The starting design was a 90-residue helical minibinder modelled against protein MGF 360-18R of African swine fever virus, with its first helix lying across a largely helical surface of the target.

Target sequence: MLERLYDANIYNILSRLRPEKVRNKAIELYWVFRAIHICHAPLVLDIVRYEEPDFAELAFICAAYFGEPQVMYLLYKYMPLTRAVLTDAIQISLESNNQVGICYAYLMGGSLKGLVSAPLRKRLRAKLRSQRKKKDVLSPHDFLLLLQ

Starting design: NNNADLSSKTPYGRFQRFLVVVVVIEIIPDGPEKFKDLSIEEAEKLAVEILKDPEVRAKYDAAMAKLKEENPVMYERVVAALDVMIKEYG

Predicted complex (target, then binder):
Amino acid sequence: MLERLYDANIYNILSRLRPEKVRNKAIELYWVFRAIHICHAPLVLDIVRYEEPDFAELAFICAAYFGEPQVMYLLYKYMPLTRAVLTDAIQISLESNNQVGICYAYLMGGSLKGLVSAPLRKRLRAKLRSQRKKKDVLSPHDFLLLLQ
Amino acid sequence: NNNADLSSKTPYGRFQRFLVVVVVIEIIPDGPEKFKDLSIEEAEKLAVEILKDPEVRAKYDAAMAKLKEENPVMYERVVAALDVMIKEYG
């Protein structure tokens, strides 16, 4: 579905289709989802920063769905994301079998309680405990290294 | 009760409802143009109306079959989201 959006000109199409006067509109959120698919984190933030917080919430969940840590990181760093949104991102990532989204949203403060089995929760907490205690979340690069 | 959370109240529900809109935009001619001036709620209503056409619904179902192969849980969630949207707007 969203994979039909993956072609060589997606960036140029998205840049031309962004309407100047339209705010909080469905087509802007469609653009955001397309930009996440091609991992264009600066474009995502540029659109989302000037919209309602709802766009940031949906963009973050979409990024977790695709396992796009650069987008997750920029949204976490620059937008107000609640614990509930971080936890929804974990749930979406579990449903998509996407370890990147599960672990990164957990490091950012999402809850595993009620979403994963107790043995899996214990293993994830043990692996990620020291990083979750830090004030600053790992960069996408360092996070991906940790997962390996 | 994840189906009850498929309303527009939560980011989880809104995400899955918007995936319906995304699929509709992708399968119809000039989809982005038809949706360019609509709020999210207006886009949901239009997507439901468009899906009443059996030819469009067949294309939607074909696209959803690909989602079912790739992510059967998300397939079920998006199907349930459309059911909620039809009950709300139909």

On that helix, Phe15 nestled among the target's Phe33, Ile61, Cys62, Tyr65 and Ile92, while Phe18, Leu19, Val22 and Ile25 covered the area around target Tyr30 and Phe33. Binder Tyr12 hydrogen-bonded to target Asp88 and Glu95. Salt bridges joined binder Arg14 to target Asp54 and Glu57, binder Glu26 to target Arg34, and binder Arg77 to target Glu95.

All structures and binding outcomes here come from computation, not experiment. Each variant was built on and compared with the working design, the best found up to then, and every mutation is in the binder.

## Y12E and R77A

Together, Y12E and R77A were computed to be strongly unfavorable. The variant could not be placed reliably on the target. Tyr12 had lain against target Asp88, Gln91, Ile92 and Glu95, and Arg77 had paired with Glu95. Adding an acid and removing a base plausibly suited this acidic patch poorly, though neither mutation was isolated.

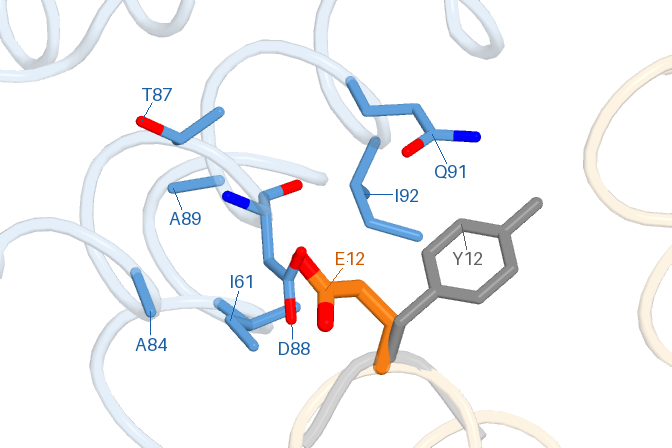
Y12E overlaid on the earlier pose near target Asp88, Gln91 and Ile92, with the old side chain gray, the new one orange and target residues blue. These views use one predicted model apiece and draw its polar contacts as dashes; the discussion ignores those that don't recur across predictions.

## L38A

The loop mutation L38A ranked better and entered the working design. Alanine kept leucine's backbone hydrogen bond to target Ala26, a bond that needs no particular side chain, while binder Ile40 lost its contact with Ala26. These contacts do not explain the gain.

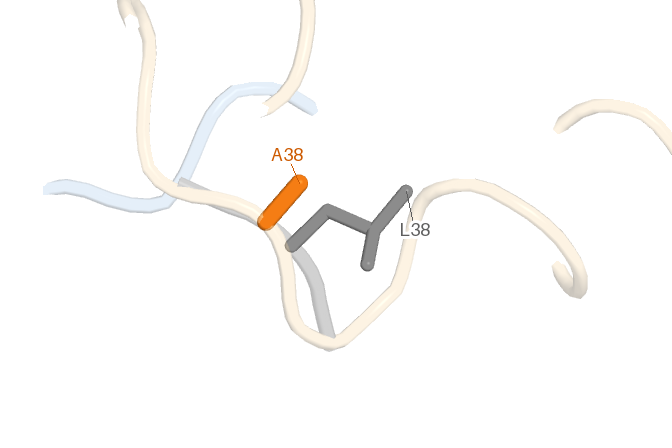
L38A, with no target residue close enough to be drawn.

## P11A

P11A left predicted binding essentially unchanged and was not kept. Proline had rested on target Val85, whereas alanine only grazed it and nearby residues. The proline ring therefore seemed dispensable.

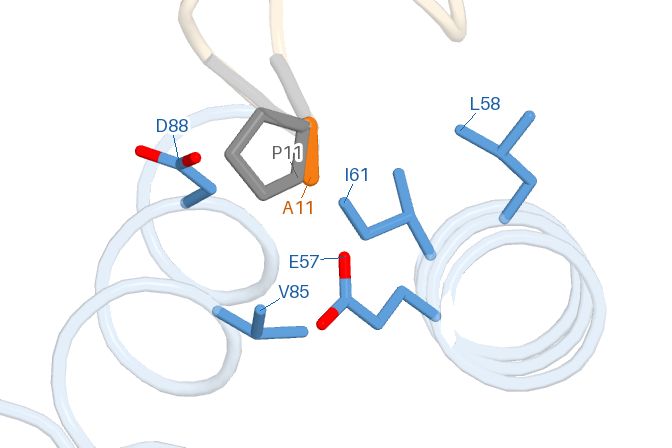
P11A beside target Glu57, Leu58, Ile61, Val85 and Asp88.

## N3S

The variant carrying N3S ranked about level, so Asn3 stayed. Neither side chain at this loop position made lasting contact with the target.

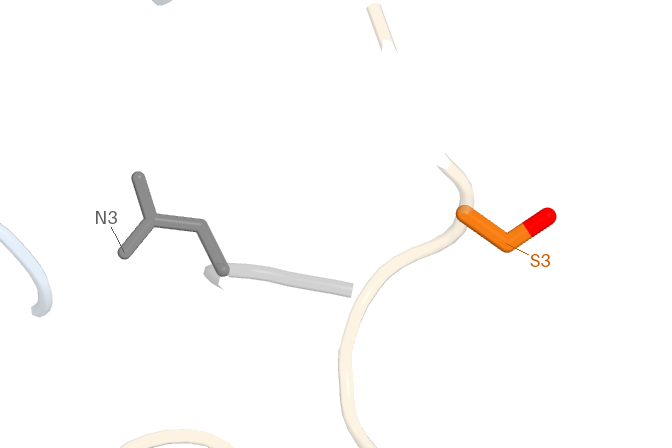
N3S, with the old binder overlaid on the new pose and no target residue near enough to draw.

## P32S and K66Y

The predicted effect of P32S with K66Y was negative. In the second helix, serine retained proline's contact with target Ile27. In the fourth, Lys66 had brushed target Glu3, and tyrosine instead leaned on Met1. The pair was dropped, with no clear cause evident in the contacts.

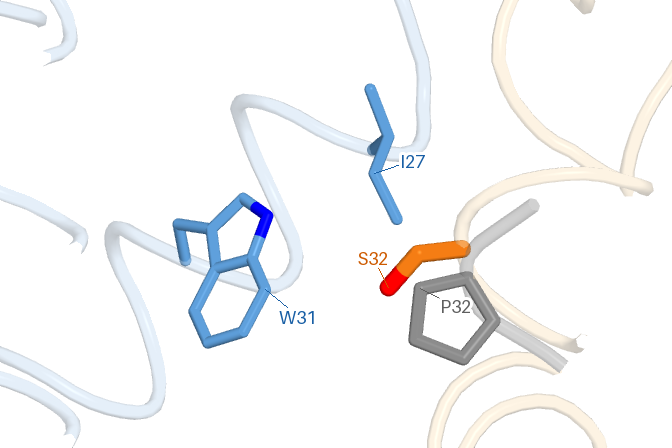
P32S beside target Ile27 and Trp31.

## P32A

P32A was computed to be neutral and was set aside. Alanine also maintained the contact with target Ile27. Proline was apparently not required here, which casts suspicion on K66Y in the preceding variant without clearing serine.

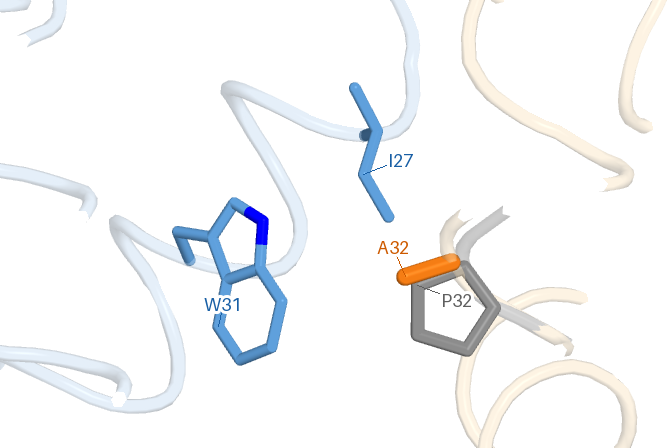
P32A beside target Ile27 and Trp31.

## P11D

P11D was predicted to impair binding severely. Where proline had met target Val85, aspartate left the model without a dependable binding arrangement. Since alanine had been tolerated, the likely problem was a negative charge placed close to target Glu57 and Asp88 and against nonpolar side chains.

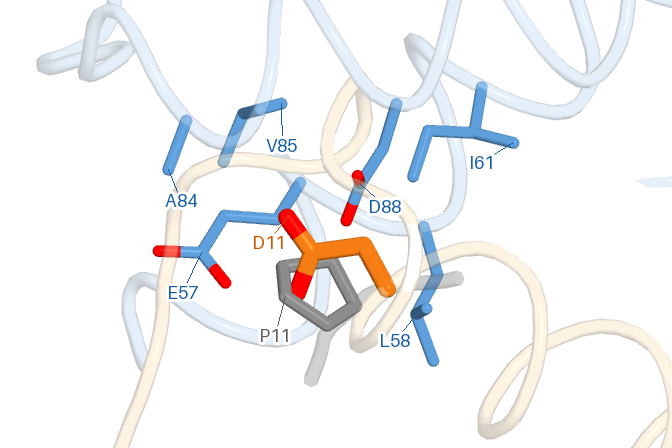
P11D overlaid on the earlier pose near target Glu57, Leu58, Ile61, Val85 and Asp88.

## Y12W and V73N

With Y12W and V73N, the variant was expected to be a weaker binder. Tryptophan lay against target Tyr65 and Ile92 but lacked tyrosine's hydrogen bonds to Asp88 and Glu95. In the fifth helix, Asn73 bonded to target Tyr65, whereas valine had touched Glu95. Binder Arg14 also lost its salt bridge to target Glu57. The new contacts apparently did not compensate, although the blame cannot be divided between the mutations.

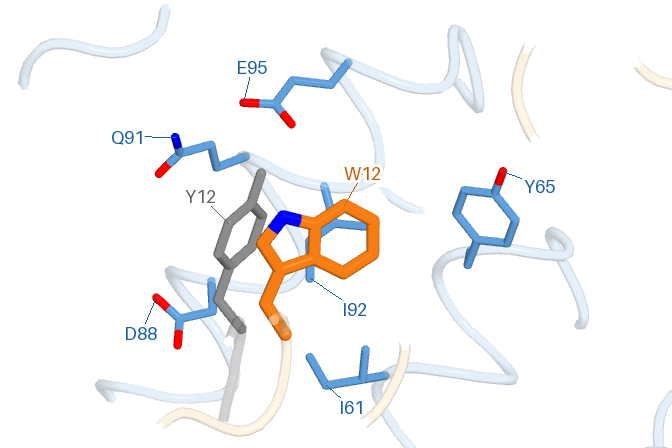
Y12W among target Tyr65, Asp88, Gln91, Ile92 and Glu95.

## F15I and V78M

Combining F15I with V78M ranked far worse. Isoleucine reached target Phe33, Leu58, Cys62 and Tyr65 but gave up Ile61 and Ile92, and binder Tyr12 lost its hold on target Asp88 and Gln91. Position 78 made no persistent target contact before or after. Poorer filling of the hydrophobic pocket was thus the likelier cause, though V78M could have acted indirectly.

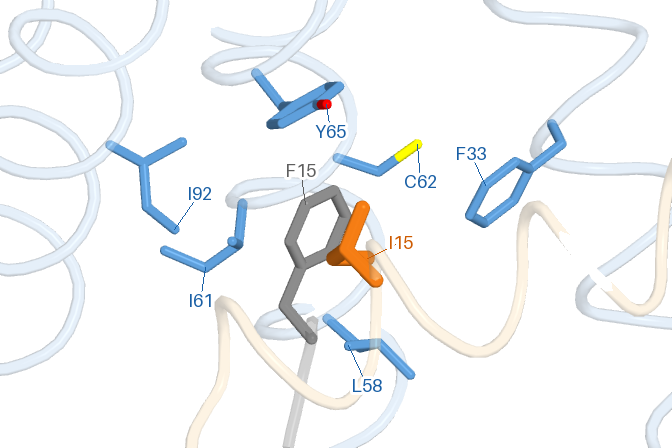
F15I among target Phe33, Leu58, Ile61, Cys62, Tyr65 and Ile92.

## P11Y and S39I

P11Y and S39I had a large negative predicted effect. Tyrosine spread beyond target Val85 to Glu57, Leu58 and Ile61 and formed hydrogen bonds with Asp54 and Asp88, but binder Arg14 lost its bridge to Glu57. Loop residue 39 only skimmed the target in either form. The bulky ring may have crowded Arg14, although S39I was not tested separately.

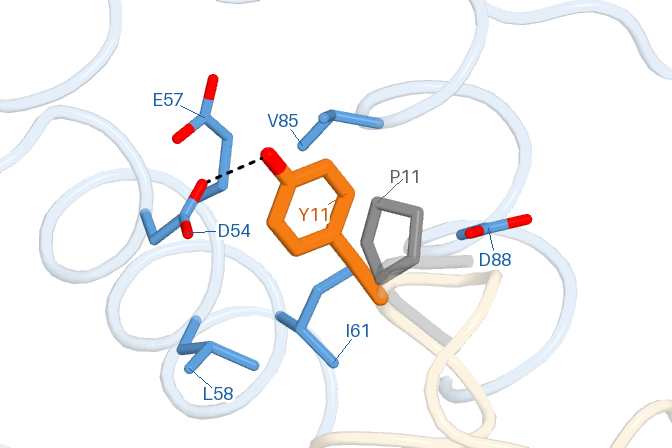
P11Y beside target Asp54, Glu57, Leu58, Ile61, Val85 and Asp88.

## A4V

A4V made no appreciable difference to the ranking and was not adopted. Both alanine and valine made only glancing contact with target Gln91, suggesting that this loop position contributed little.

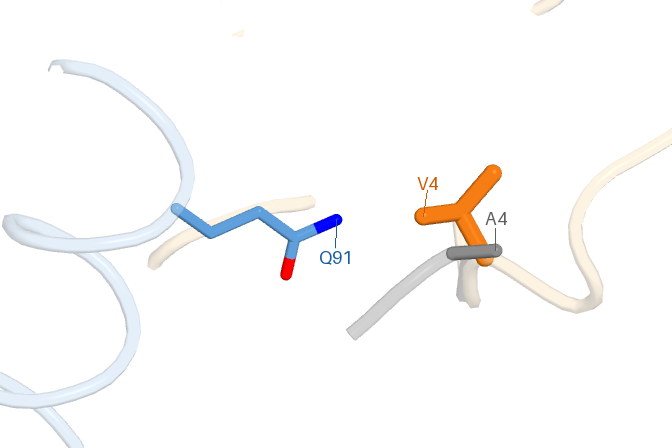
A4V near target Gln91.

## N3T and Q16M

N3T together with Q16M was predicted to improve binding, and both joined L38A in the working design. Residue 3 still had no stable target contact, and Met16, like glutamine, just brushed target Ile92 and Glu95. Elsewhere, binder Val22 gained target Phe33, binder Ile40 took up contact with target Ala26 as Phe18 lost it, and binder Asn71 bonded to the backbone of target Glu95. Nonpolar methionine may suit the vicinity of Ile92, but neither mutation can be credited alone.

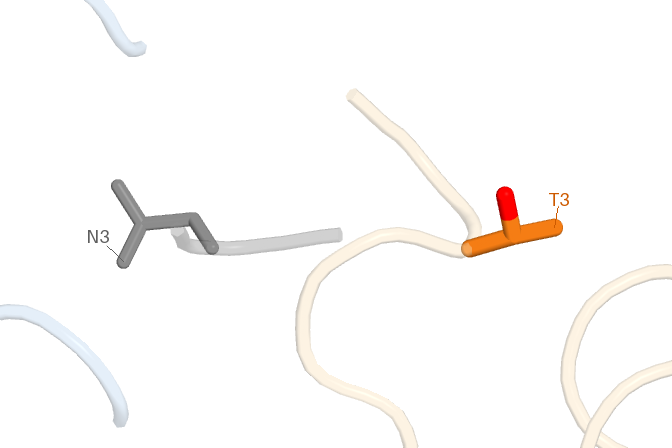
N3T, with the old binder overlaid on the new pose and no target residue within drawing range.

## E26F

The E26F variant was expected to be a much weaker binder. Glutamate had touched target Met1 and Tyr30, hydrogen-bonded to Tyr30 and formed a salt bridge with Arg34. Phenylalanine contacted Leu5 instead. Losing the carboxylate, which could serve both polar partners at once, probably explains the decline.

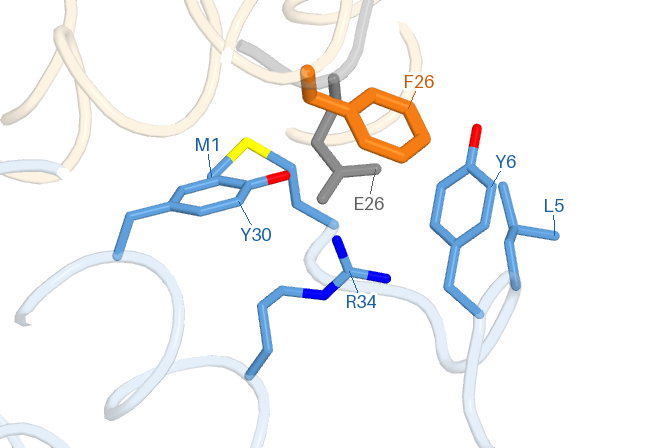
E26F near target Met1, Leu5, Tyr30 and Arg34.

## K36F

K36F, in the second helix, was computed to be unfavorable. Lysine had lightly touched target Ile27, and phenylalanine added only faint contacts with Lys21 and Lys25, while binder Ile40 lost target Ala26. The ring seemingly found no pocket to occupy.

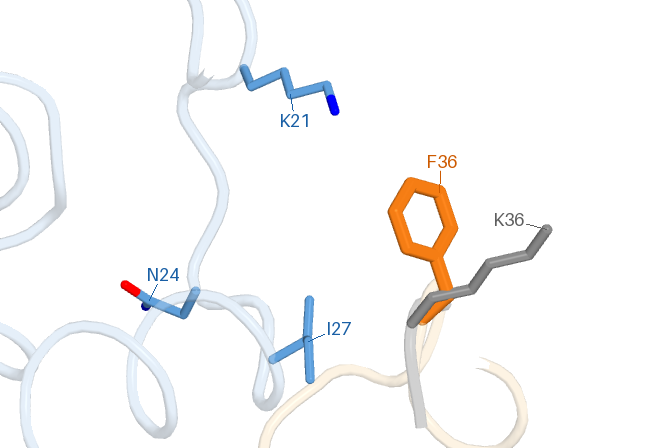
K36F near target Lys21, Asn24 and Ile27.

## M16R

M16R ranked much worse. Methionine had grazed target Ile92 and Glu95, but arginine formed no lasting target contact, despite the acid nearby. Binder Glu26 lost its hydrogen bond to target Tyr30, and binder Met74 and Arg77 no longer lay against Glu95. A charge here may have unsettled the surrounding interface in a way that uncharged glutamine and methionine did not.

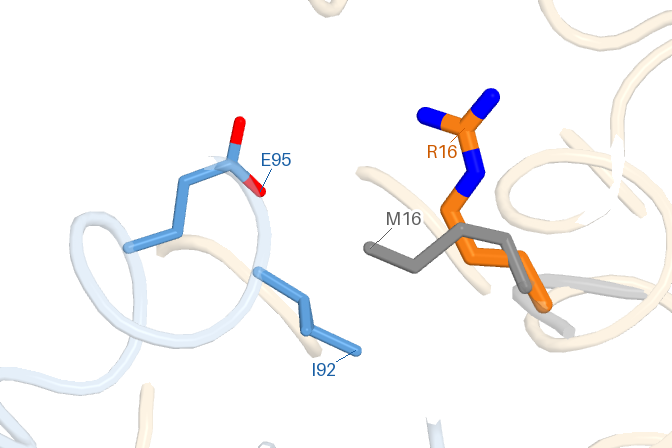
M16R near target Ile92 and Glu95.

## F15Y and I25E

For F15Y with I25E, the predicted effect was sharply negative. No trustworthy complex emerged. Phe15 had filled the hydrophobic pocket, and Ile25 had rested against target Tyr30. Both mutations put polar groups at nonpolar contacts, and either could have been responsible.

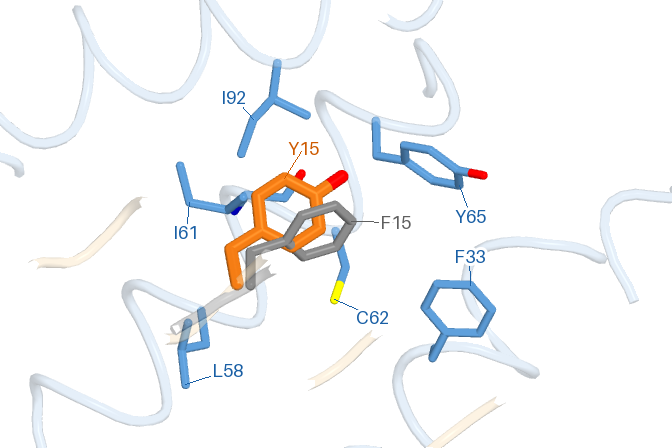
F15Y overlaid on the earlier pose among target Phe33, Leu58, Ile61, Cys62, Tyr65 and Ile92.

## F15V

On its own, F15V was computed to be highly unfavorable. Valine touched target Phe33, Leu58 and Ile61 but no longer reached Cys62, Tyr65 or Ile92. This isolated the importance of Phe15 and suggested, in line with the isoleucine variant, that a short branched side chain cannot span the pocket.

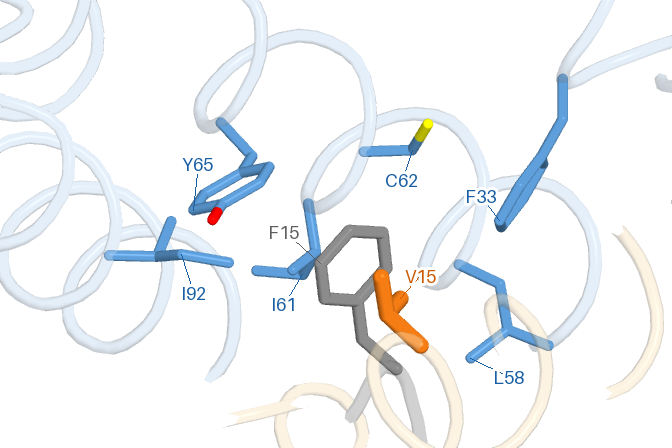
F15V among target Phe33, Leu58, Ile61, Cys62, Tyr65 and Ile92.

## E26I

E26I was predicted to impair binding. Like phenylalanine, isoleucine met target Leu5 and forfeited the polar links to Tyr30 and Arg34. Binder Phe15 and Phe18 also lost target Phe33. Aromatic and aliphatic replacements had now both ranked worse, pointing to the missing carboxylate as the shared cause.

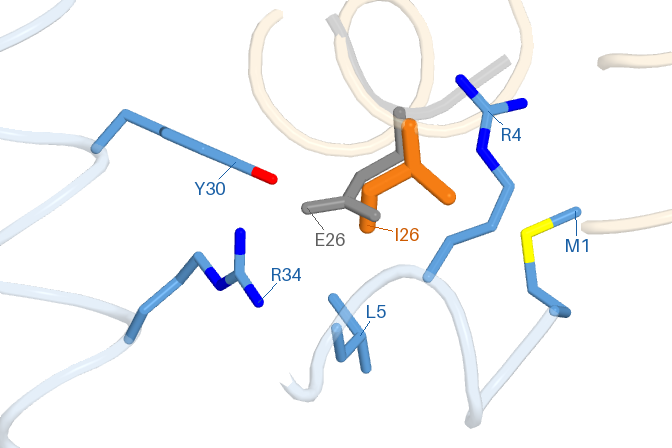
E26I near target Met1, Leu5, Tyr30 and Arg34.

## V22F and N71H

The variant with V22F and N71H ranked far worse. Phe22 kept valine's contacts with target Tyr30 and Phe33 and added Arg34, but binder Leu19 lost Phe33. In the loop, His71 bonded to the backbone of target Ser96 rather than Glu95, and binder Arg77 fitted less closely against Glu95. Either larger side chain may have displaced its neighbors.

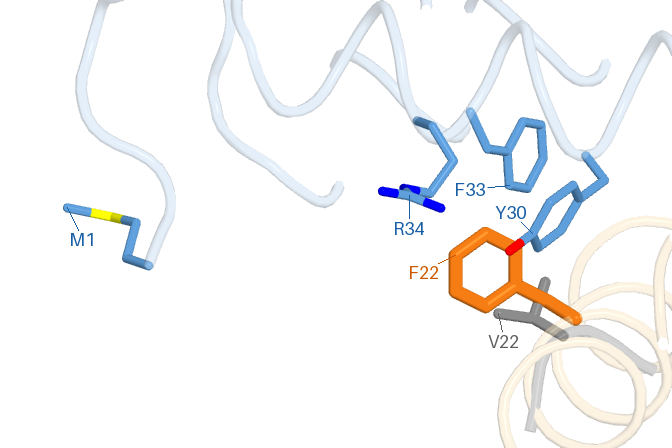
V22F beside target Met1, Tyr30, Phe33 and Arg34.

## The final design and the target's preferences

The best design overall carried N3T, Q16M and L38A. It ranked far better than the start, and its interface was predicted with confidence.

Final design: NNTADLSSKTPYGRFMRFLVVVVVIEIIPDGPEKFKDASIEEAEKLAVEILKDPEVRAKYDAAMAKLKEENPVMYERVVAALDVMIKEYG

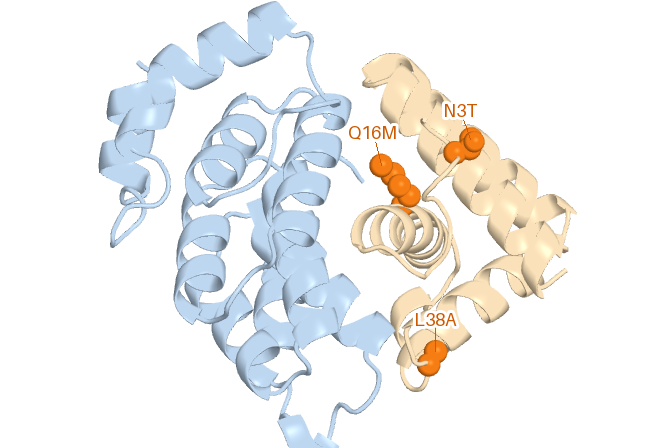
The final complex, with the target pale blue, the binder pale orange and side chains that differ from the start as orange spheres.

The predictions favor a first helix with phenylalanine at position 15, spanning the target's hydrophobic pocket from Phe33 to Ile92, and glutamate at 26, engaging target Tyr30 and Arg34. Single mutations support both choices. Evidence from paired mutations and modelled contacts also favors tyrosine at 12, arginines at 14 and 77 facing the target's acids, and nonpolar residues at 18, 19, 22 and 25 over target Tyr30 and Phe33.

Around this core, the predictions prefer a small uncharged residue at binder position 11, an uncharged one such as methionine at 16, and alanine over leucine at 38. Positions 3, 4 and 32 tolerated modest changes made singly. The models argue against an acid at 11, arginine at 16, a smaller side chain at 15, a hydrophobic one at 26 and phenylalanine at 36. Added bulk deserves caution even when it creates contacts, since variants with larger rings often lost interactions elsewhere and ranked worse.